Biochemist: The target is a NIPSNAP family protein from an unclassified Streptomyces, possibly just one domain of it, paired with an 83-residue minibinder.

Target sequence: MITCVVRYVIDPEKTEAFERFGRRWMALVDAHGGSHHGYYLPAEGASDEALALFSFPSLAEYERYRELFGRDPEFIEADRIRDDSGCVLRHERTFMRPLERHA

Starting binder: HVSERDRDRAQNAAIHVAAVLGDDDLGLDLFSALRNFSADGVEAALAQSGEVREFVRTPEGARLRDIMLDYARKYAHYAPLNR

Where is the site?

Structural biologist: It spans the target's strand residues I2 and L89 to F95, a helix carrying L59, A60, Y62, E63 and R66, and loop residues P57, S58 and R97. All structures and binding changes here are predictions, not laboratory measurements. Each round modifies the template, the best design so far.

Biochemist: The first round pairs Q11E with A79F. Binder Q11, in helix 1, lies against target R93 and hydrogen-bonds to its side chain and backbone; loop residue A79 has no lasting contact. Is binding more or less avid?

Structural biologist: Apparently neither; predicted binding is about unchanged. E11 forms a salt bridge with target R93, perhaps offsetting the lost hydrogen bonds and some contacts lost by binder E4 and R7. F79 stays off the interface. The starting design remains the template.

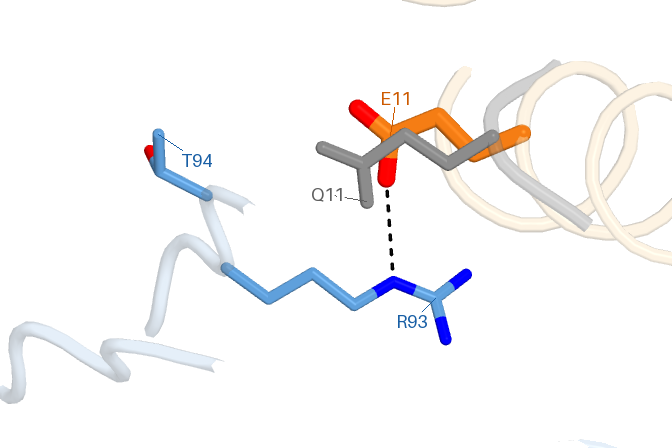
Q11E beside target R93 and T94, with the old side chain gray, the new one orange and target residues blue. Dashes in these pictures mark polar contacts in a single prediction; the text goes by what most predictions agree on, which may be fewer bonds.

Biochemist: Binder R7, in helix 1, rests against target E92. Does R7I weaken or strengthen the association?

Structural biologist: It does neither in the prediction. I7 finds no steady partner, and binder D8 loses its backbone hydrogen bond to target R93, so these contacts seem dispensable here.

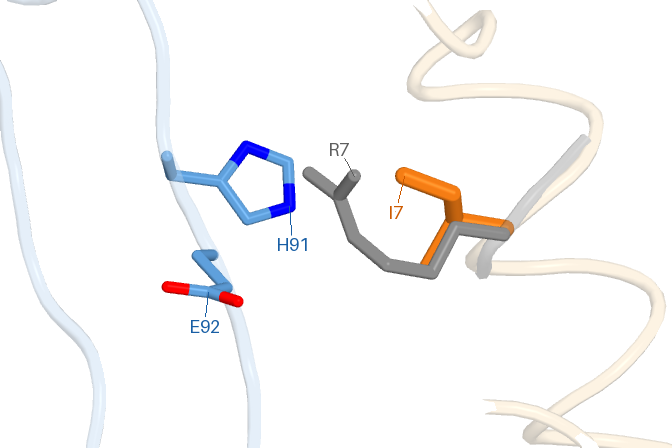
R7I near target H91 and E92.

Biochemist: In binder helix 2, G27 grazes target L59, while F31 presses against L59 and F95. Does G27E with F31W lose affinity?

Structural biologist: Yes, much predicted affinity is lost, and no reliable bound arrangement emerges. A charge beside a hydrophobic patch or an oversized ring could each be responsible.

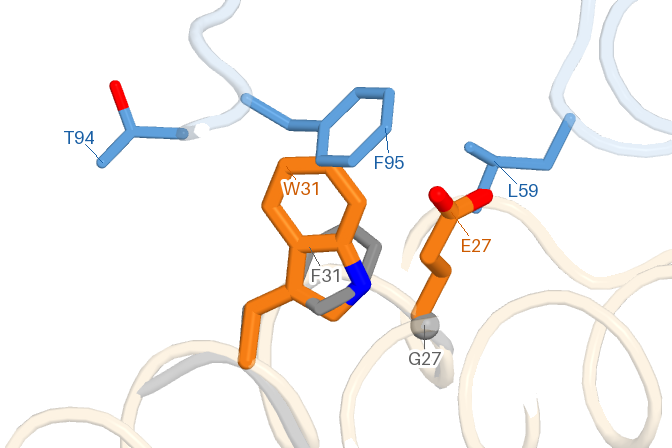
F31W and G27E overlaid on the template's pose, with target L59, T94 and F95.

Biochemist: Binder N12, in helix 1, hydrogen-bonds to target R93, and R35, in helix 2, brushes target E92 and T94. Is N12S with R35L a gain, a loss or neutral?

Structural biologist: A large predicted loss. S12 keeps a hydrogen bond to R93, but L35 makes no steady contact and binder D24 stops leaning on target L59. These modest changes hardly explain the drop.

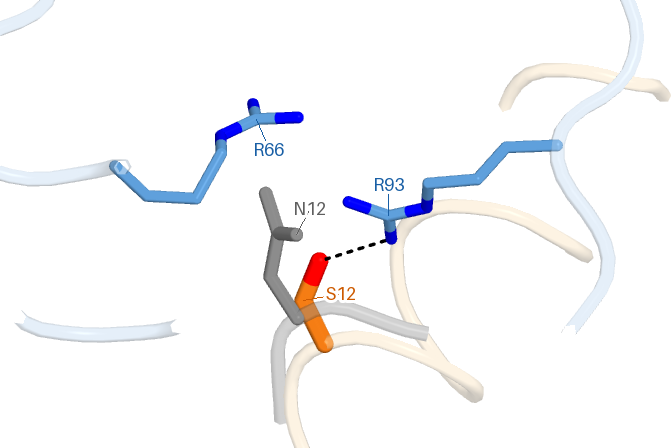
N12S with target R66 and R93.

Biochemist: Binder I15, in helix 1, nestles against target L59, Y62 and F95. Is I15K deleterious?

Structural biologist: Yes, severely so in the prediction, which no longer places the binder with confidence. Lysine probably pays heavily for burying its charge among hydrophobic side chains, with target arginines nearby.

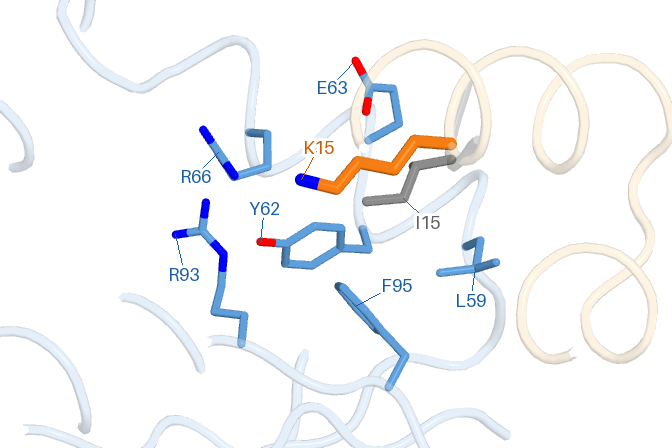
I15K among target L59, Y62, E63, R66, R93 and F95.

Biochemist: Could N12D with F31V give a tighter hold? They replace the asparagine bonded to target R93 and the ring against target L59 and F95.

Structural biologist: Yes, a tighter hold is predicted. D12 forms salt bridges with target R66 and R93, while V31 has no steady contact. Binder D24 picks up target I2, and Q11 packs less against R93. A carboxylate between arginines is a plausible reason, though neither substitution is tested alone. Both enter the template.

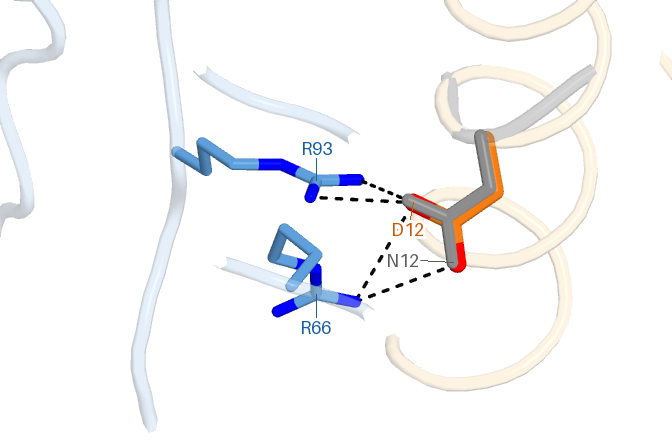
N12D with target R66 and R93.

Biochemist: In helix 1, binder E4 lies against target R90 and hydrogen-bonds to the H91 backbone; A19 meets target A60 and E63. After E4H with A19Y, is binding more or less avid?

Structural biologist: Far less avid, the prediction suggests. H4 only skims target L89, R90 and H91. Y19 keeps alanine's partners, but binder I15 loses target L59, and helix 2 contacts rearrange. Losing the acid near R90 could hurt, as could wedging a ring against the target helix.

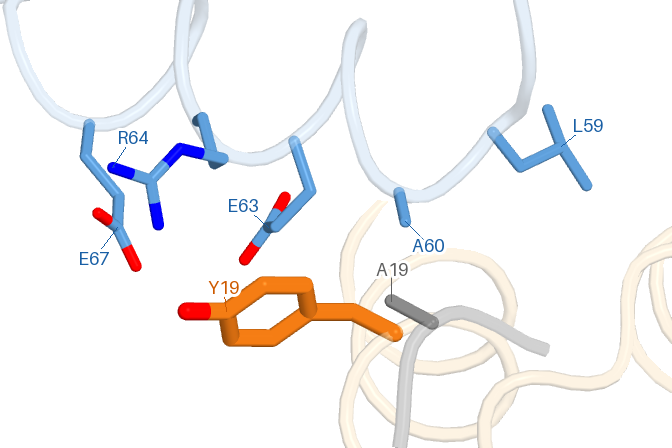
A19Y facing target L59, A60, E63, R64 and E67.

Biochemist: Binder D23 sits in a loop without a steady target partner. Does D23S weaken or strengthen the association?

Structural biologist: Neither, as modelled. S23 also stays clear, which probably explains the tolerance, although neighboring D24 loses its packing against target L59. The template stands.

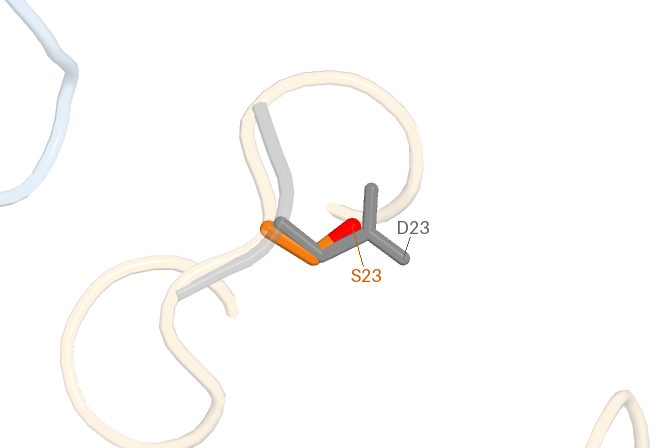
D23S, with no target residue close enough to draw.

Biochemist: Next come E4K and R35L. Binder E4 engages target R90 and H91, and R35 now just grazes target T94. Is affinity lost?

Structural biologist: Yes, predicted affinity falls sharply. Neither new side chain holds a contact, and binder D8 and Q11 lose hydrogen bonds along the target strand. Repulsion between K4 and target R90 is plausible, but R35L also features in an earlier large loss.

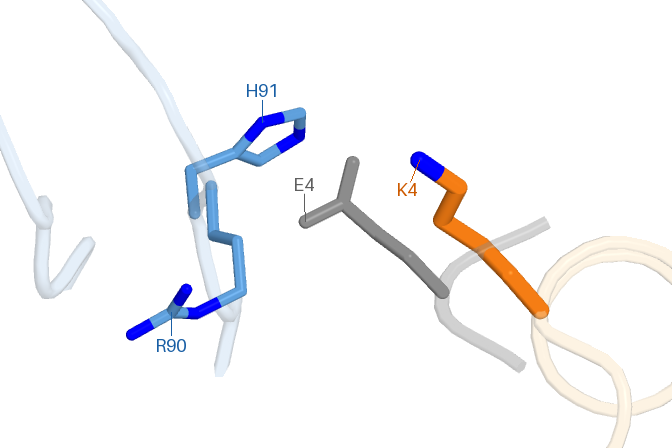
E4K near target R90 and H91.

Biochemist: Binder Q11 hydrogen-bonds to the side chain and backbone of target R93, with R35 at the edge of target T94. How would you label Q11E with R35V: gain, loss or neutral?

Structural biologist: Loss, and a large one, by prediction. E11 again makes its salt bridge, V35 has no steady partner, and binder D8 loses its backbone bond to R93. Since Q11E was tolerated earlier, suspicion falls on removing R35, though the template and accompanying substitution differ.

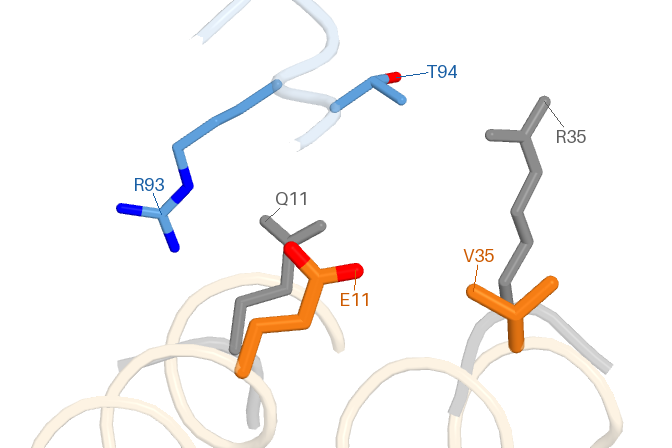
Q11E and R35V with target R93 and T94.

Biochemist: Binder D8, in helix 1, hydrogen-bonds to target H91 and, through its backbone, to R93. D12 pairs with target R66 and R93. Is D8Q with D12Y deleterious?

Structural biologist: Yes, it is predicted to be very damaging. Q8 scarcely reaches H91. Y12 lies against R66 and hydrogen-bonds to it, but the salt bridges vanish, and binder E4 and R7 lose strand contacts. Stripping both acids from a helix facing arginines is a likely cause.

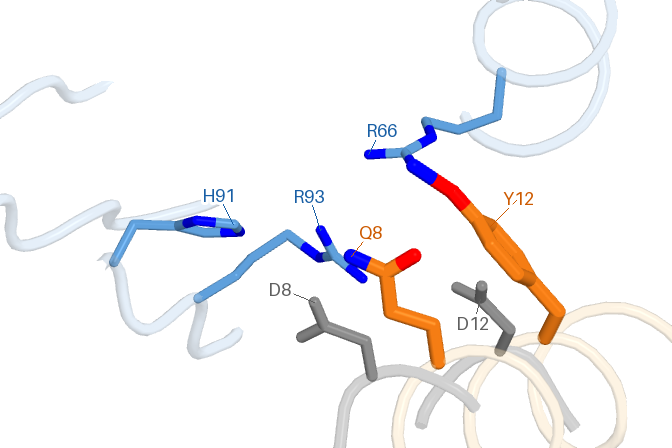
D12Y and D8Q with target R66, H91 and R93.

Biochemist: Binder L28, in helix 2, rests on target I2 and R97. Could L28V tighten the hold?

Structural biologist: No, the computed hold is looser. V28 makes only glancing contact with I2, and binder D24 loses I2 as well. Valine seems too short to span the gap.

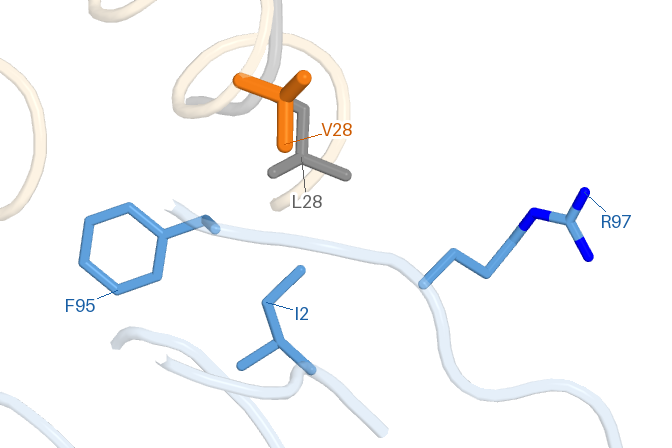
L28V with target I2, F95 and R97.

Biochemist: Binder R65, in helix 5, has no persistent target contact. After R65A, is binding more or less avid?

Structural biologist: Predicted binding looks about the same. A65 is also away from the target, so presumably the interface is undisturbed. The template keeps arginine.

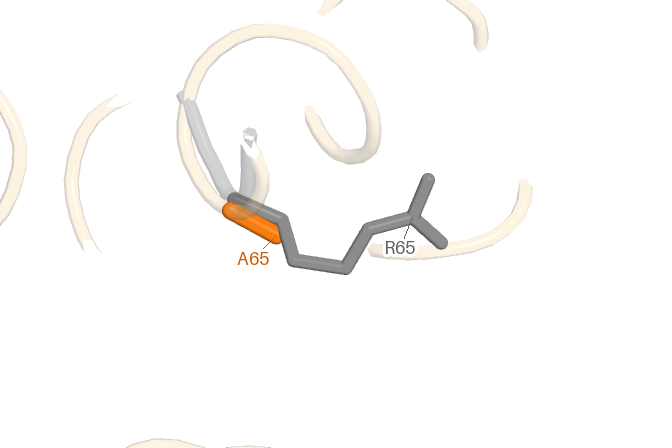
R65A, with no target residue near enough to show.

Biochemist: Binder A19 sits against target A60 and E63, and L28 against target I2 and R97. Does A19N with L28F weaken or strengthen the association?

Structural biologist: It weakens it greatly in the prediction, despite new contacts. N19 adds a hydrogen bond to E63, and F28 meets target I2, L59 and F95. However, binder Q11 loses the target R93 backbone, A18 loses L59, and D24 loses I2. Extra bulk at either position may shift the helices.

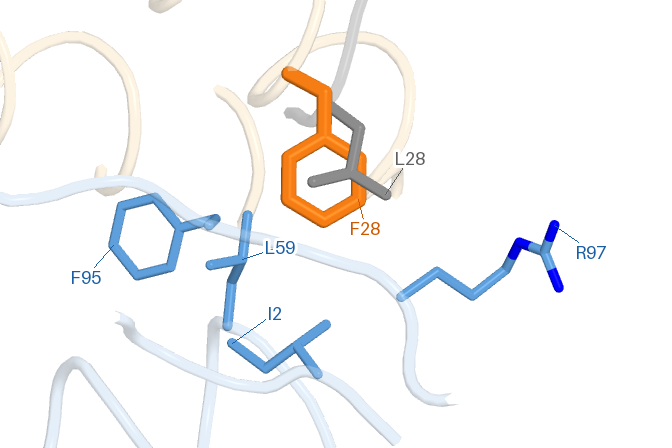
L28F with target I2, L59, F95 and R97.

Biochemist: Q11D alone replaces the binder glutamine that hydrogen-bonds to target R93. Does it lose affinity?

Structural biologist: Yes, the expected loss is large. D11 hardly reaches R93, and a new bond from binder R35 to the R93 backbone does not rescue it. Glutamine and glutamate both engage that arginine, so length probably matters more than charge here.

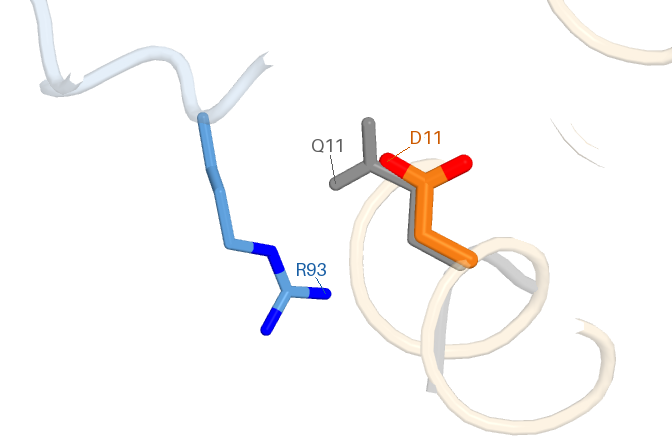
Q11D beside target R93.

Biochemist: D8L replaces the binder aspartate bonded to target H91 and R93. Gain, loss or neutral?

Structural biologist: A predicted loss. L8 lies against R93, but the hydrogen bonds go, and binder R7, I15 and L28 each shed packing. Leucine's side chain cannot hydrogen-bond, so it probably anchors the helix to this polar strand less well.

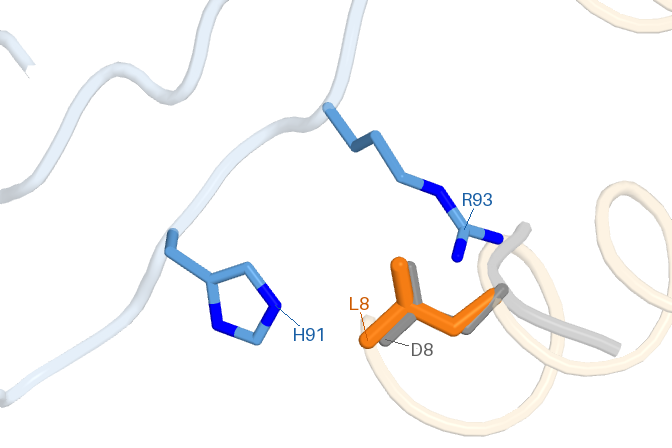
D8L with target H91 and R93.

Biochemist: Binder V31, in helix 2, makes no steady target contact. Is V31L deleterious?

Structural biologist: No, it is predicted to be advantageous. L31 reaches target F95. Binder D8 gains a salt bridge with target R93, and R35 hydrogen-bonds to target T94 and the R93 backbone. The longer side chain seems to restore hydrophobic contact that valine gave up, perhaps settling its polar neighbors too. V31L joins the template.

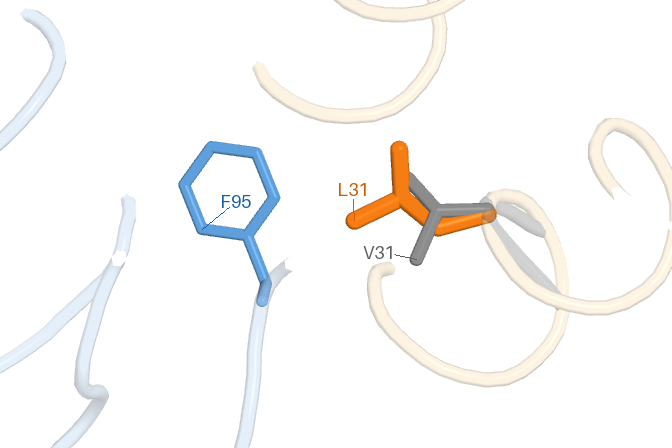
V31L with target F95.

Biochemist: Which design is best overall?

Structural biologist: That one, carrying N12D and F31L relative to the start. Its interface is modelled with confidence, and it is predicted to bind better than the starting design.

Final sequence: HVSERDRDRAQDAAIHVAAVLGDDDLGLDLLSALRNFSADGVEAALAQSGEVREFVRTPEGARLRDIMLDYARKYAHYAPLNR

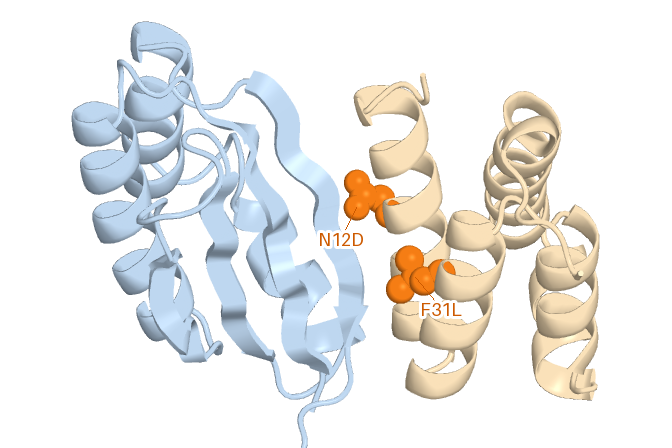
The final complex, with the target pale blue, the binder pale orange and side chains that differ from the start as orange spheres.

Biochemist: So what does this target want from a binder?

Structural biologist: The predictions favor a hydrophobic center flanked by polar contacts. Binder I15 covers target L59, Y62 and F95, L31 adds to F95, and L28 reaches I2 and R97. At binder positions 28 and 31, leucine fares better than valine.

Along helix 1, they favor acids at binder positions 4, 8 and 12, facing target R90, H91, R93 and R66, and glutamine's reach at 11. Binder R35, which finally engages target E92, R93 and T94, looks worth keeping, as does the small A19, though the evidence for these and for positions 4 and 12 comes only from paired substitutions. Binder H16 and D24 hydrogen-bond to target E63 and the L59 backbone, but are untested. Binder positions 7, 23, 65 and 79 appear tolerant.

Avoid burying charge at binder position 15, shortening 11 or 28, or making 8 hydrophobic, and be wary of added bulk at 19, 27 and 28, where every enlargement comes in a variant predicted to bind far worse.